Reading an antibody interface with HxlR

The starting design is an antibody Fv, made of a VH and a VL domain, set against the HTH-type transcriptional activator HxlR. All structures and binding outcomes here come from computed models of the complex, and none is measured.

Target: MRVCSEGFDEAFIDENRDMYAISFTQYILSGRWKHFILWYLREGPRRYSDIKKYLGGLSQGSLTKQLRELEQDGVIQREVYPEVPPRVEYSLTDRGKKLLPILEKMEAFGREYGG

Starting design: VH: EVQLVQSGAEVKKPGASVKVSCKASGYTDDDDDYYWVRQAPGQGLEWIGEIDAKTGNTNFNEKFKSRATLTVDTSTSTAYLELSSLRSEDTAVYYCARDGDEIYWGQGTLVTVSS VL: DIQMTQSPSSLSASVGDRVTITCKASQNIDEDLAWFQQKPGKAPKGLIYSADYLDSGVPSRFSGSGSGTDFTLTISSLQPEDFATYYCQQDKYLPYTFGQGTKVEIK

Predicted structure:
């Protein structure tokens, strides 16, 4: 679990508990790639190479980091099939699926106000 | 541990060609991008090029582009590097690797070019 | 091509020492830098991807930092099995290029 509270004292966190919960969710979605990955996985399991090609400009090392962080946060799961070398698929967990309505609201806002 | 099995050591004369194989168990589908790296004795690593097993598309280090050919035989799950017009400077251990959420390496193939 | 320059080329250290290896890129590569460990006669093994992300199964004494052009690999408490040569590699721009390597020897 990654920590997003650095720089805040306990009194500030206690007084702003609702905003800290929002910050936790925002931290899971941090960066420019994770929402694209989560959205792409809404349609079902995907291979590593499918995700990489979908994202286009992301290096292998960067994609691996993004996927490992999402897995560590419990929002995607990695399934390894026993081949040599192994075949790997990614999918949303139950927790990850609960982020989809949040992404849909972000999309609705963007369509209305972003242009 | 070794996840990809490469062909055995080769001894070649200057001007000849060499073809190194790299066999995976299982299948070489849309998740298997292969790349090749070499290491001259006592030297560092040098990236040669890569091939997308699904499409056959390649990218090369320009140093090798005129002399190197990368192919994949999906029916046998085997990637190939062919290097032509060999020189003594091409003496090296040649490694294949499979690009993915983890990188899997072959054991290396020593190619010796001597007159 | 992006040149990757490692420092030092070699070092000797005792078990338990903190070891620091640096890697400089000739232009900005953001965080697209990997670190590899290689033991004699073996293929390279990935340690760190995206500058600071530790690969699975890699001991927590390994860490990476940096962005842009300056990067560091740190071994917080050197162990006998860490005797190896370490390479950085940028994977932002083709051709992907490696540093010249840093040989770590245990006293």
């Amino acid at each position: 679990m990654r920590v997003c509270s650095e720089g805040f004292d306990e009194a500030f966190i206690d007084e702003n508990r609702d905003m800290y919960a929002i910050s936790f969710t925002q931290y899971i979605l941090s960066g420019r790639w994770k929402h694209f990955i989560l959205w792409y996985l809404r349609e079902g399991p995907r291979r590593y190479s499918d995700i990489k090609k979908y994202l286009g400009g992301l290096s292998q090392g960067s994609l691996t980091k993004q996927l490992r962080e999402l897995e560590q946060d419990g929002v995607i799961q990695r399934e390894v099939y026993p081949e040599v070398p192994p075949r790997v698929e990614y999918s949303l967990t139950d927790r990850g699926k609960k982020l989809l309505p949040i992404l849909e609201k972000m999309e609705a806002f963007g369509r209305e106000y972003g242009g | 541990e070794v996840q990809l099995v490469q062909s055995g050591a080769e001894v070649k004369k200057p001007g000849a060609s060499v073809k190194v194989s790299c066999k995976a168990s299982g299948y070489t589908d849309d998740d298997d991008d292969y790349y090749w790296v070499r290491q001259a004795p006592g030297q560092g690593l040098e990236w040669i090029g890569e091939i997308d097993a699904k499409t056959g598309n390649t990218n090369f280090n320009e140093k090798f582009k005129s002399r190197a050919t990368l192919t994949v035989d999906t029916s046998t799950s085997t990637a190939y590097l062919e290097l032509s017009s060999l020189r003594s400077e091409d003496t090296a251990v040649y490694y294949c690797a499979r690009d993915g959420d983890e990188i899997y390496w072959g054991q290396g193939t020593l190619v010796t070019v001597s007159s | 091509d992006i040149q990757m320059t490692q420092s030092p080329s070699s070092l000797s250290a005792s078990v338990g020492d903190r070891v620091t290896i640096t890697c400089k890129a000739s232009q900005n590569i953001d965080e697209d830098l990997a670190w590899f460990q290689q033991k004699p006669g073996k293929a390279p093994k990935g340690l760190i991807y995206s500058a600071d992300y530790l690969d699975s199964g890699v001991p927590s004494r390994f860490s990476g930092s940096g962005s842009g052009t300056d990067f560091t690999l740190t071994i917080s408490s050197l162990q006998p099995e860490d005797f190896a040569t370490y390479y950085c590699q940028q994977d932002k721009y083709l051709p992907y290029t490696f540093g010249q390597g840093t040989k770590v020897e245990i006293k």

Numbering runs sequentially along each chain and follows no antibody scheme. Binder residues carry VH or VL, and residues without a prefix belong to the target.

The Fv sits on a surface rich in positive charge. In CDR-H3, VH D101 forms salt bridges with R68 and R78, hydrogen bonds to Y90 and rests against Y48. Acidic residues in CDR-H1 and CDR-H2 meet R47 and K53, while VL lies along the stretch from S59 to R68. Each trial modifies the working design, meaning the best one so far.

Problem 1. Where does the VH K54→E variant land relative to the working design?

Solution. On par in the prediction. The CDR-H2 lysine has no consistent target partner, whereas glutamate pairs with K53, and VH D29 picks up R87. The charges suit each other, but exposed salt bridges often add little because water already satisfies both partners. The working design is unchanged.

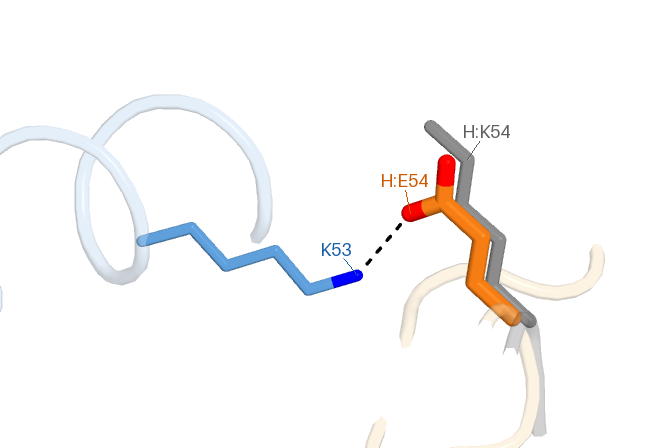
VH K54→E beside target K53, with the old side chain gray, the new one orange and target residues blue. Dashes in these pictures mark polar contacts in a single prediction; only those that persist from model to model count as bonds in the text.

Problem 2. If VL S50→K were the only difference from the working design, would binding remain the same?

Solution. No, it is predicted to fall sharply. The small CDR-L2 serine rests against K65, and with lysine there the model finds no reliable placement for the Fv. A long, positive side chain probably crowds and repels the target's own lysine. Serine stays.

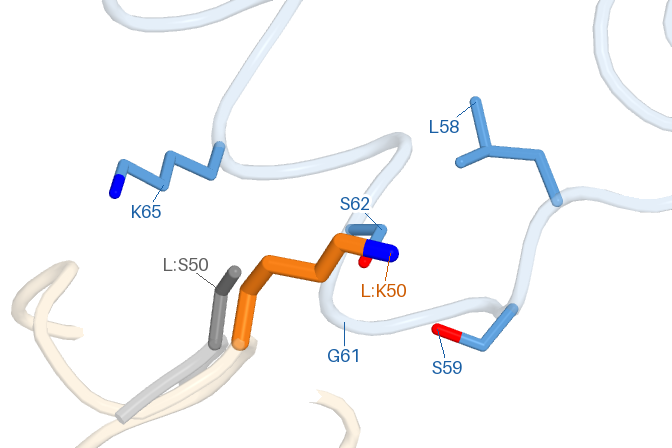
VL S50→K laid onto the earlier design's pose, with target L58, S59, G61, S62 and K65.

Problem 3. If you tried VH D31→G, what outcome for binding would you anticipate?

Solution. A predicted improvement. This CDR-H1 aspartate lies against R47 and forms a salt bridge with it. Glycine gives that up, keeps the backbone hydrogen bond to S49 and adds one to K53. Nearby, VH D32 gains a bond to S49 and VH D33 pairs with K53, while VH Q3 meets V84. Glycine's flexibility may let the loop settle more comfortably. The substitution is carried forward.

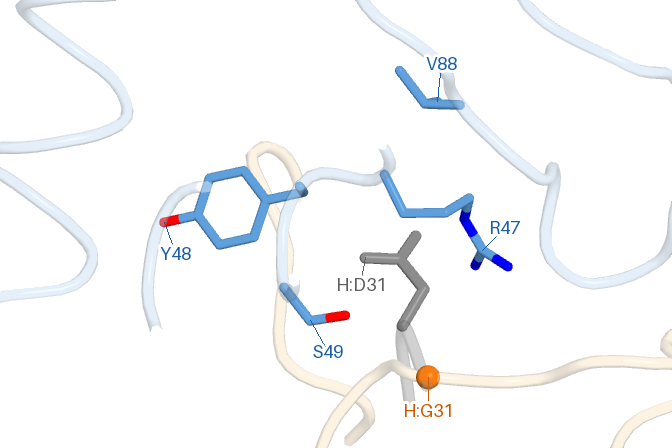
VH D31→G with target R47, Y48, S49 and V88.

Problem 4. Would swapping the working design for one with VH G100→I and VH D101→Q improve our hit?

Solution. No, the prediction is a major setback. Beforehand, the backbone of VH G100 bonds to Q60, and VH D101 engages Y48, T64, R68, R78 and Y90. Afterward, no dependable pose emerges. Losing the charge between two arginines could be responsible, as could adding branched bulk to CDR-H3, and this trial cannot separate them. Neither substitution is kept.

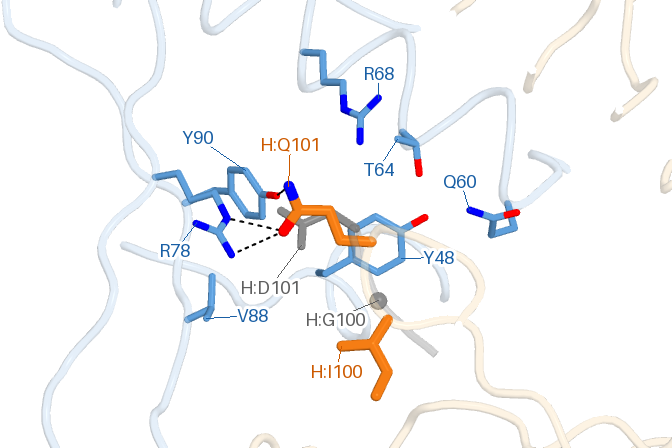
VH G100→I and VH D101→Q with target Y48, Q60, T64, R68, R78, V88 and Y90.

Problem 5. Where does the VH D33→E variant rank against the working design?

Solution. Far below it in the prediction. The CDR-H1 salt bridge moves from K53 to K52, and VH Q3 and VH L4 lose their packing in the V84 and P85 region. Since the charge is the same, the extra length may be shifting the fit, though these contacts do not fully explain so large a drop. Aspartate stays.

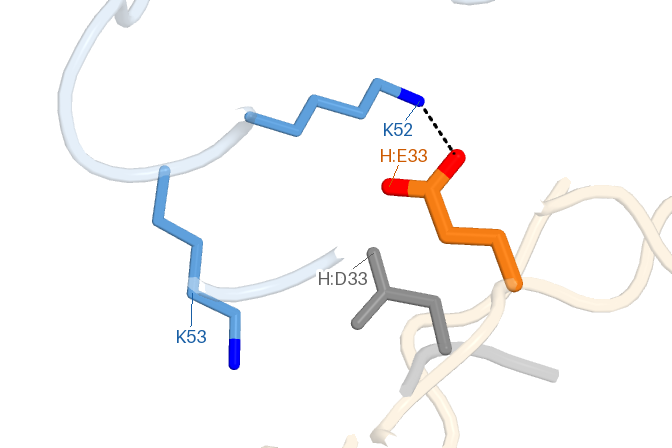
VH D33→E with target K52 and K53.

Problem 6. With VL D91→G as the only difference, would binding remain the same?

Solution. No, it is predicted to decrease. The CDR-L3 aspartate sits against S59 and hydrogen bonds to the backbone of G61. Glycine loses the bond and only grazes S59. A carboxylate can accept hydrogen bonds from exposed backbone NH groups, which may be its value here. The substitution is dropped.

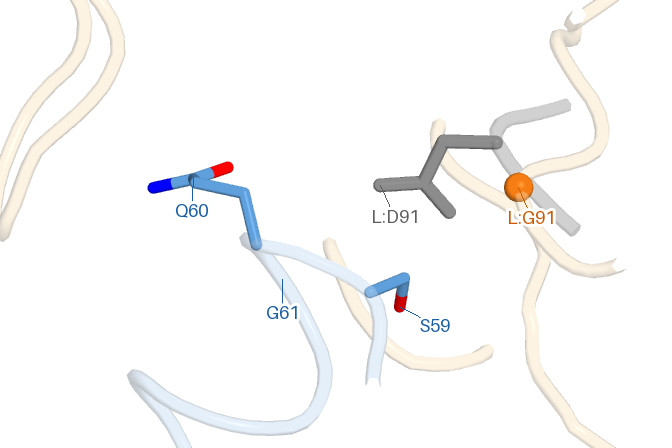
VL D91→G with target S59, Q60 and G61.

Problem 7. What would you anticipate from trying VH K54→E together with VL Y49→M?

Solution. An improvement in predicted binding. In the working design VH K54 pairs with D50, and glutamate instead bridges R47 and K53. The framework residue VL Y49 touches G61, while flexible methionine covers both G61 and T64. VH T28 gains V88 and VH D29 gains R47, as VH Q3 and VH L4 leave the V84 and P85 region.

VH K54→E alone was neutral, but that was before VH D31→G, and the methionine is never tried alone, so neither can take the credit. Both are carried forward.

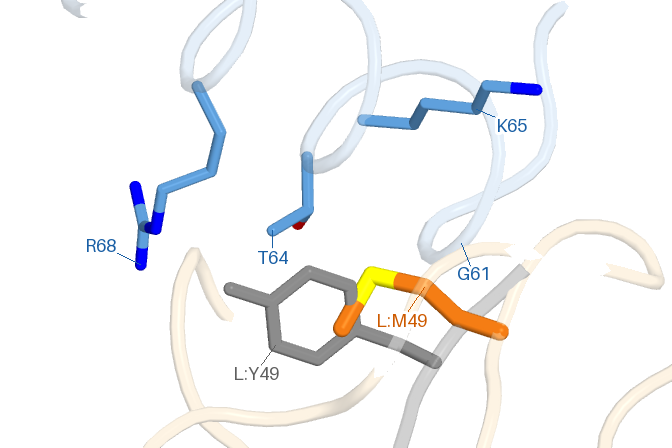
VL Y49→M with target G61, T64, K65 and R68.

Problem 8. Would switching to the VL Y53→L variant improve our hit?

Solution. No, it is predicted to be a lateral change. The CDR-L2 tyrosine lies on K65 and R68, whereas leucine lies on T64 and K65. VL S50 gains contact with G61, and VH D101 loses a backbone hydrogen bond to R68. One patch of packing seems to replace another, with no need for an aromatic ring. Tyrosine stays.

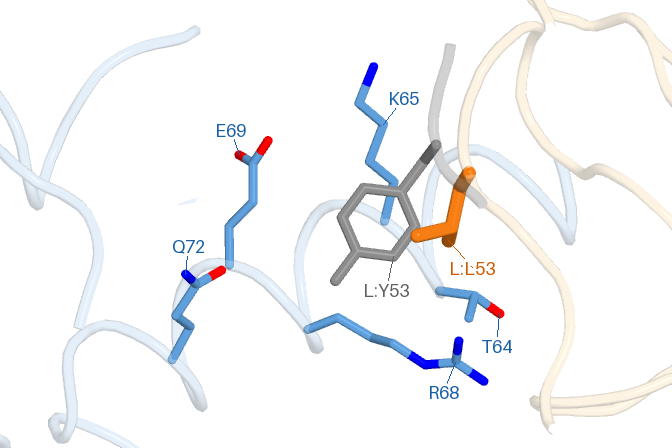
VL Y53→L with target T64, K65, R68, E69 and Q72.

Problem 9. Where does VH I103→V land relative to the working design?

Solution. Level with it in the prediction. Both branched side chains rest against Q60 from CDR-H3, so isoleucine's extra carbon appears to contribute little. The working design keeps isoleucine.

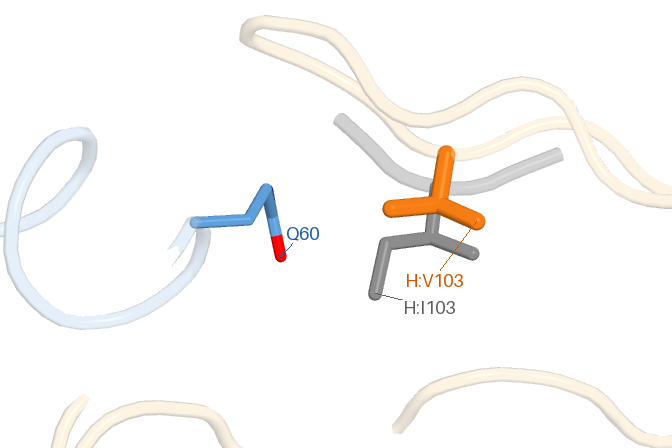
VH I103→V with target Q60.

Problem 10. If VH Y27→I and VH G100→L were the only differences, would binding remain the same?

Solution. No, the model expects a decrease. In CDR-H1, VH Y27 only brushes P85, while isoleucine packs against V88. VH T28 moves off V88 toward P85 and P86. In CDR-H3, leucine preserves the backbone bond to Q60, and VH D99 gains a salt bridge with K52. The contacts give no clear reason for the decline, and either substitution could be responsible. Both are dropped.

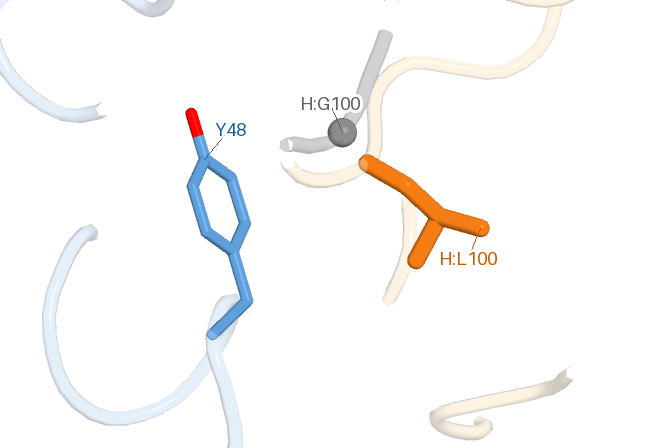
VH G100→L with target Y48.

Problem 11. If you tried VL D52→E, what would you expect for binding?

Solution. A predicted decline. Both acids form a salt bridge from CDR-L2 to K65. With glutamate, however, VH T28 loses V88 and VL D32 loses its bond to S62, although VH Y27 gains P86. Accommodating the longer side chain may nudge the Fv away from other contacts. Aspartate stays.

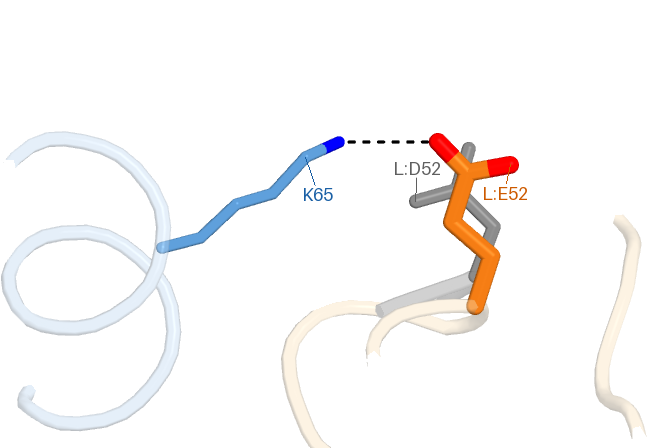
VL D52→E with target K65.

Problem 12. Would swapping the working design for the VH D101→E variant improve our hit?

Solution. Yes, an improvement is predicted. At this stage the aspartate contacts Y48, Y90 and R78, but meets R68 only through a backbone hydrogen bond. Glutamate forms salt bridges with both R68 and R78, keeps Y48 and the hydrogen bond to Y90, and also packs against Y90. Its backbone bonds to Q60 and T64. The extra reach appears to suit this pocket, outweighing the loss of the bond between VL D32 and S62. The substitution is carried forward.

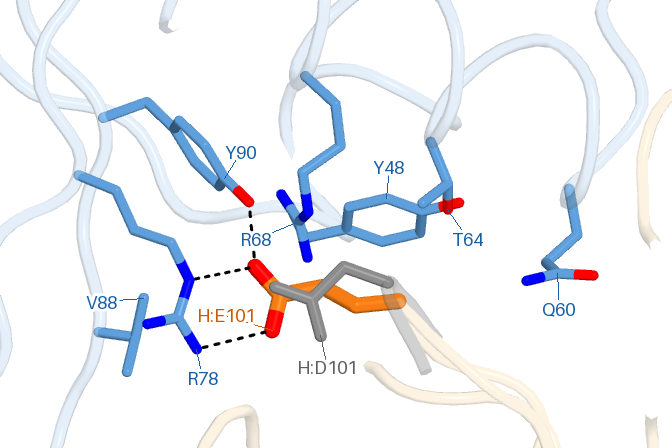
VH D101→E with target Y48, Q60, T64, R68, R78, V88 and Y90.

Problem 13. Where does the VH N57→K variant stand relative to the working design?

Solution. On par in the prediction. Neither residue makes lasting contact with the target from this CDR-H2 position, so the added positive charge is probably too distant to matter. Asparagine stays.

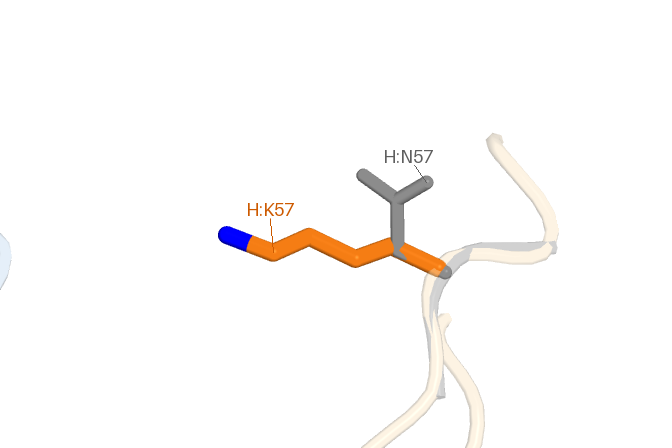
VH N57→K, with no target residue close enough to be drawn.

Problem 14. If VL L94→K were the only difference, would binding remain the same?

Solution. Yes, it is predicted to stay about the same. This CDR-L3 position has no regular target partner as leucine or as lysine. Belonging to a CDR does not by itself put a residue in the interface. Leucine is retained.

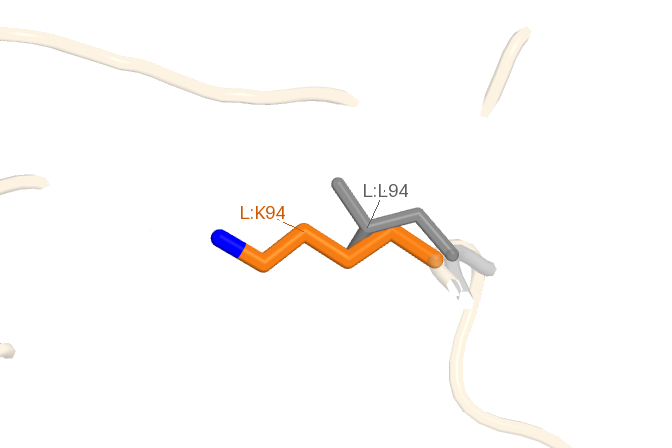
VL L94→K, with no target residue close enough to be drawn.

Problem 15. What outcome would you anticipate from VH D30→P?

Solution. Essentially no predicted change. By now this CDR-H1 aspartate only skims R47, and proline does likewise. VL E31 gains a salt bridge with R32, while VH E54 loses its bridge to K53, and the two may offset each other. The working design is unchanged.

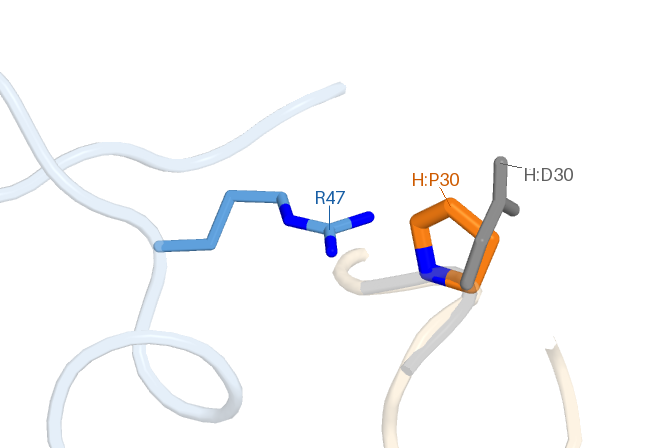
VH D30→P with target R47.

Problem 16. Would moving to the VL Y53→E variant improve our hit?

Solution. No, the model calls it a sideways move. Glutamate keeps tyrosine's packing on K65 and R68 and adds a salt bridge with R68. VH E102 and the backbone of VL L54 also engage R68, but VH E101 loses its bridge to it. The acids seem to compete for one arginine with no net gain. Tyrosine stays.

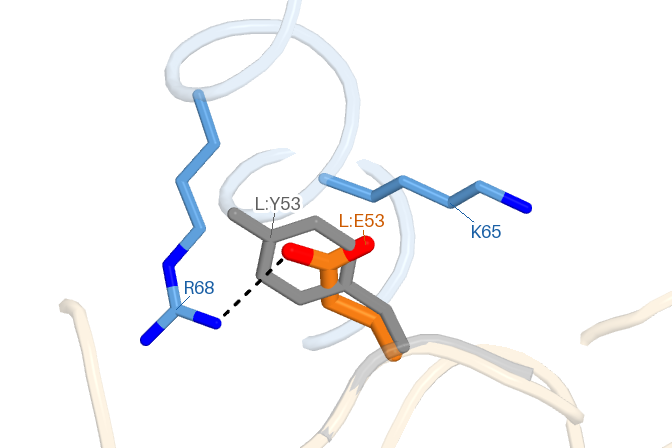
VL Y53→E with target K65 and R68.

The best design overall comes from trial 12 and carries VH D31→G, VH K54→E, VH D101→E and VL Y49→M. Its interface is modelled with confidence, and its predicted binding is far better than that of the starting design.

Final design: VH: EVQLVQSGAEVKKPGASVKVSCKASGYTDDGDDYYWVRQAPGQGLEWIGEIDAETGNTNFNEKFKSRATLTVDTSTSTAYLELSSLRSEDTAVYYCARDGEEIYWGQGTLVTVSS VL: DIQMTQSPSSLSASVGDRVTITCKASQNIDEDLAWFQQKPGKAPKGLIMSADYLDSGVPSRFSGSGSGTDFTLTISSLQPEDFATYYCQQDKYLPYTFGQGTKVEIK

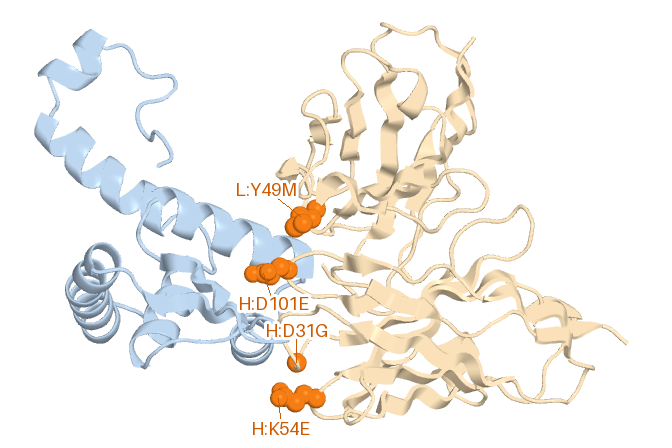
The whole final complex, with the target pale blue, the binder pale orange and side chains that differ from the start as orange spheres.

Against HxlR, the predictions favor acidic side chains of well-matched length. Glutamate at VH 101 spans R68 and R78 between Y48 and Y90. The shorter aspartate is preferred at VH 33, facing K52 or K53, and at VL 52, facing K65. VH D29, VH D52 and VH E54 serve R47 and K53, and VL D30 pairs with R32. The models also favor glycine at VH 31 and aspartate over glycine at VL 91. Packing comes from VH T28 on P86 and V88 and from VL M49 on G61 and T64, while VL 53 tolerates tyrosine, leucine or glutamate.

The predictions argue against lysine at VL 50, beside K65, and against lengthening an acid simply because its charge fits. Enlarging VH G100 or neutralizing VH 101 also calls for caution, although those changes are seen only in paired substitutions. Extra salt bridges to an arginine that is already engaged, and changes at positions out of the target's reach, offer little predicted benefit.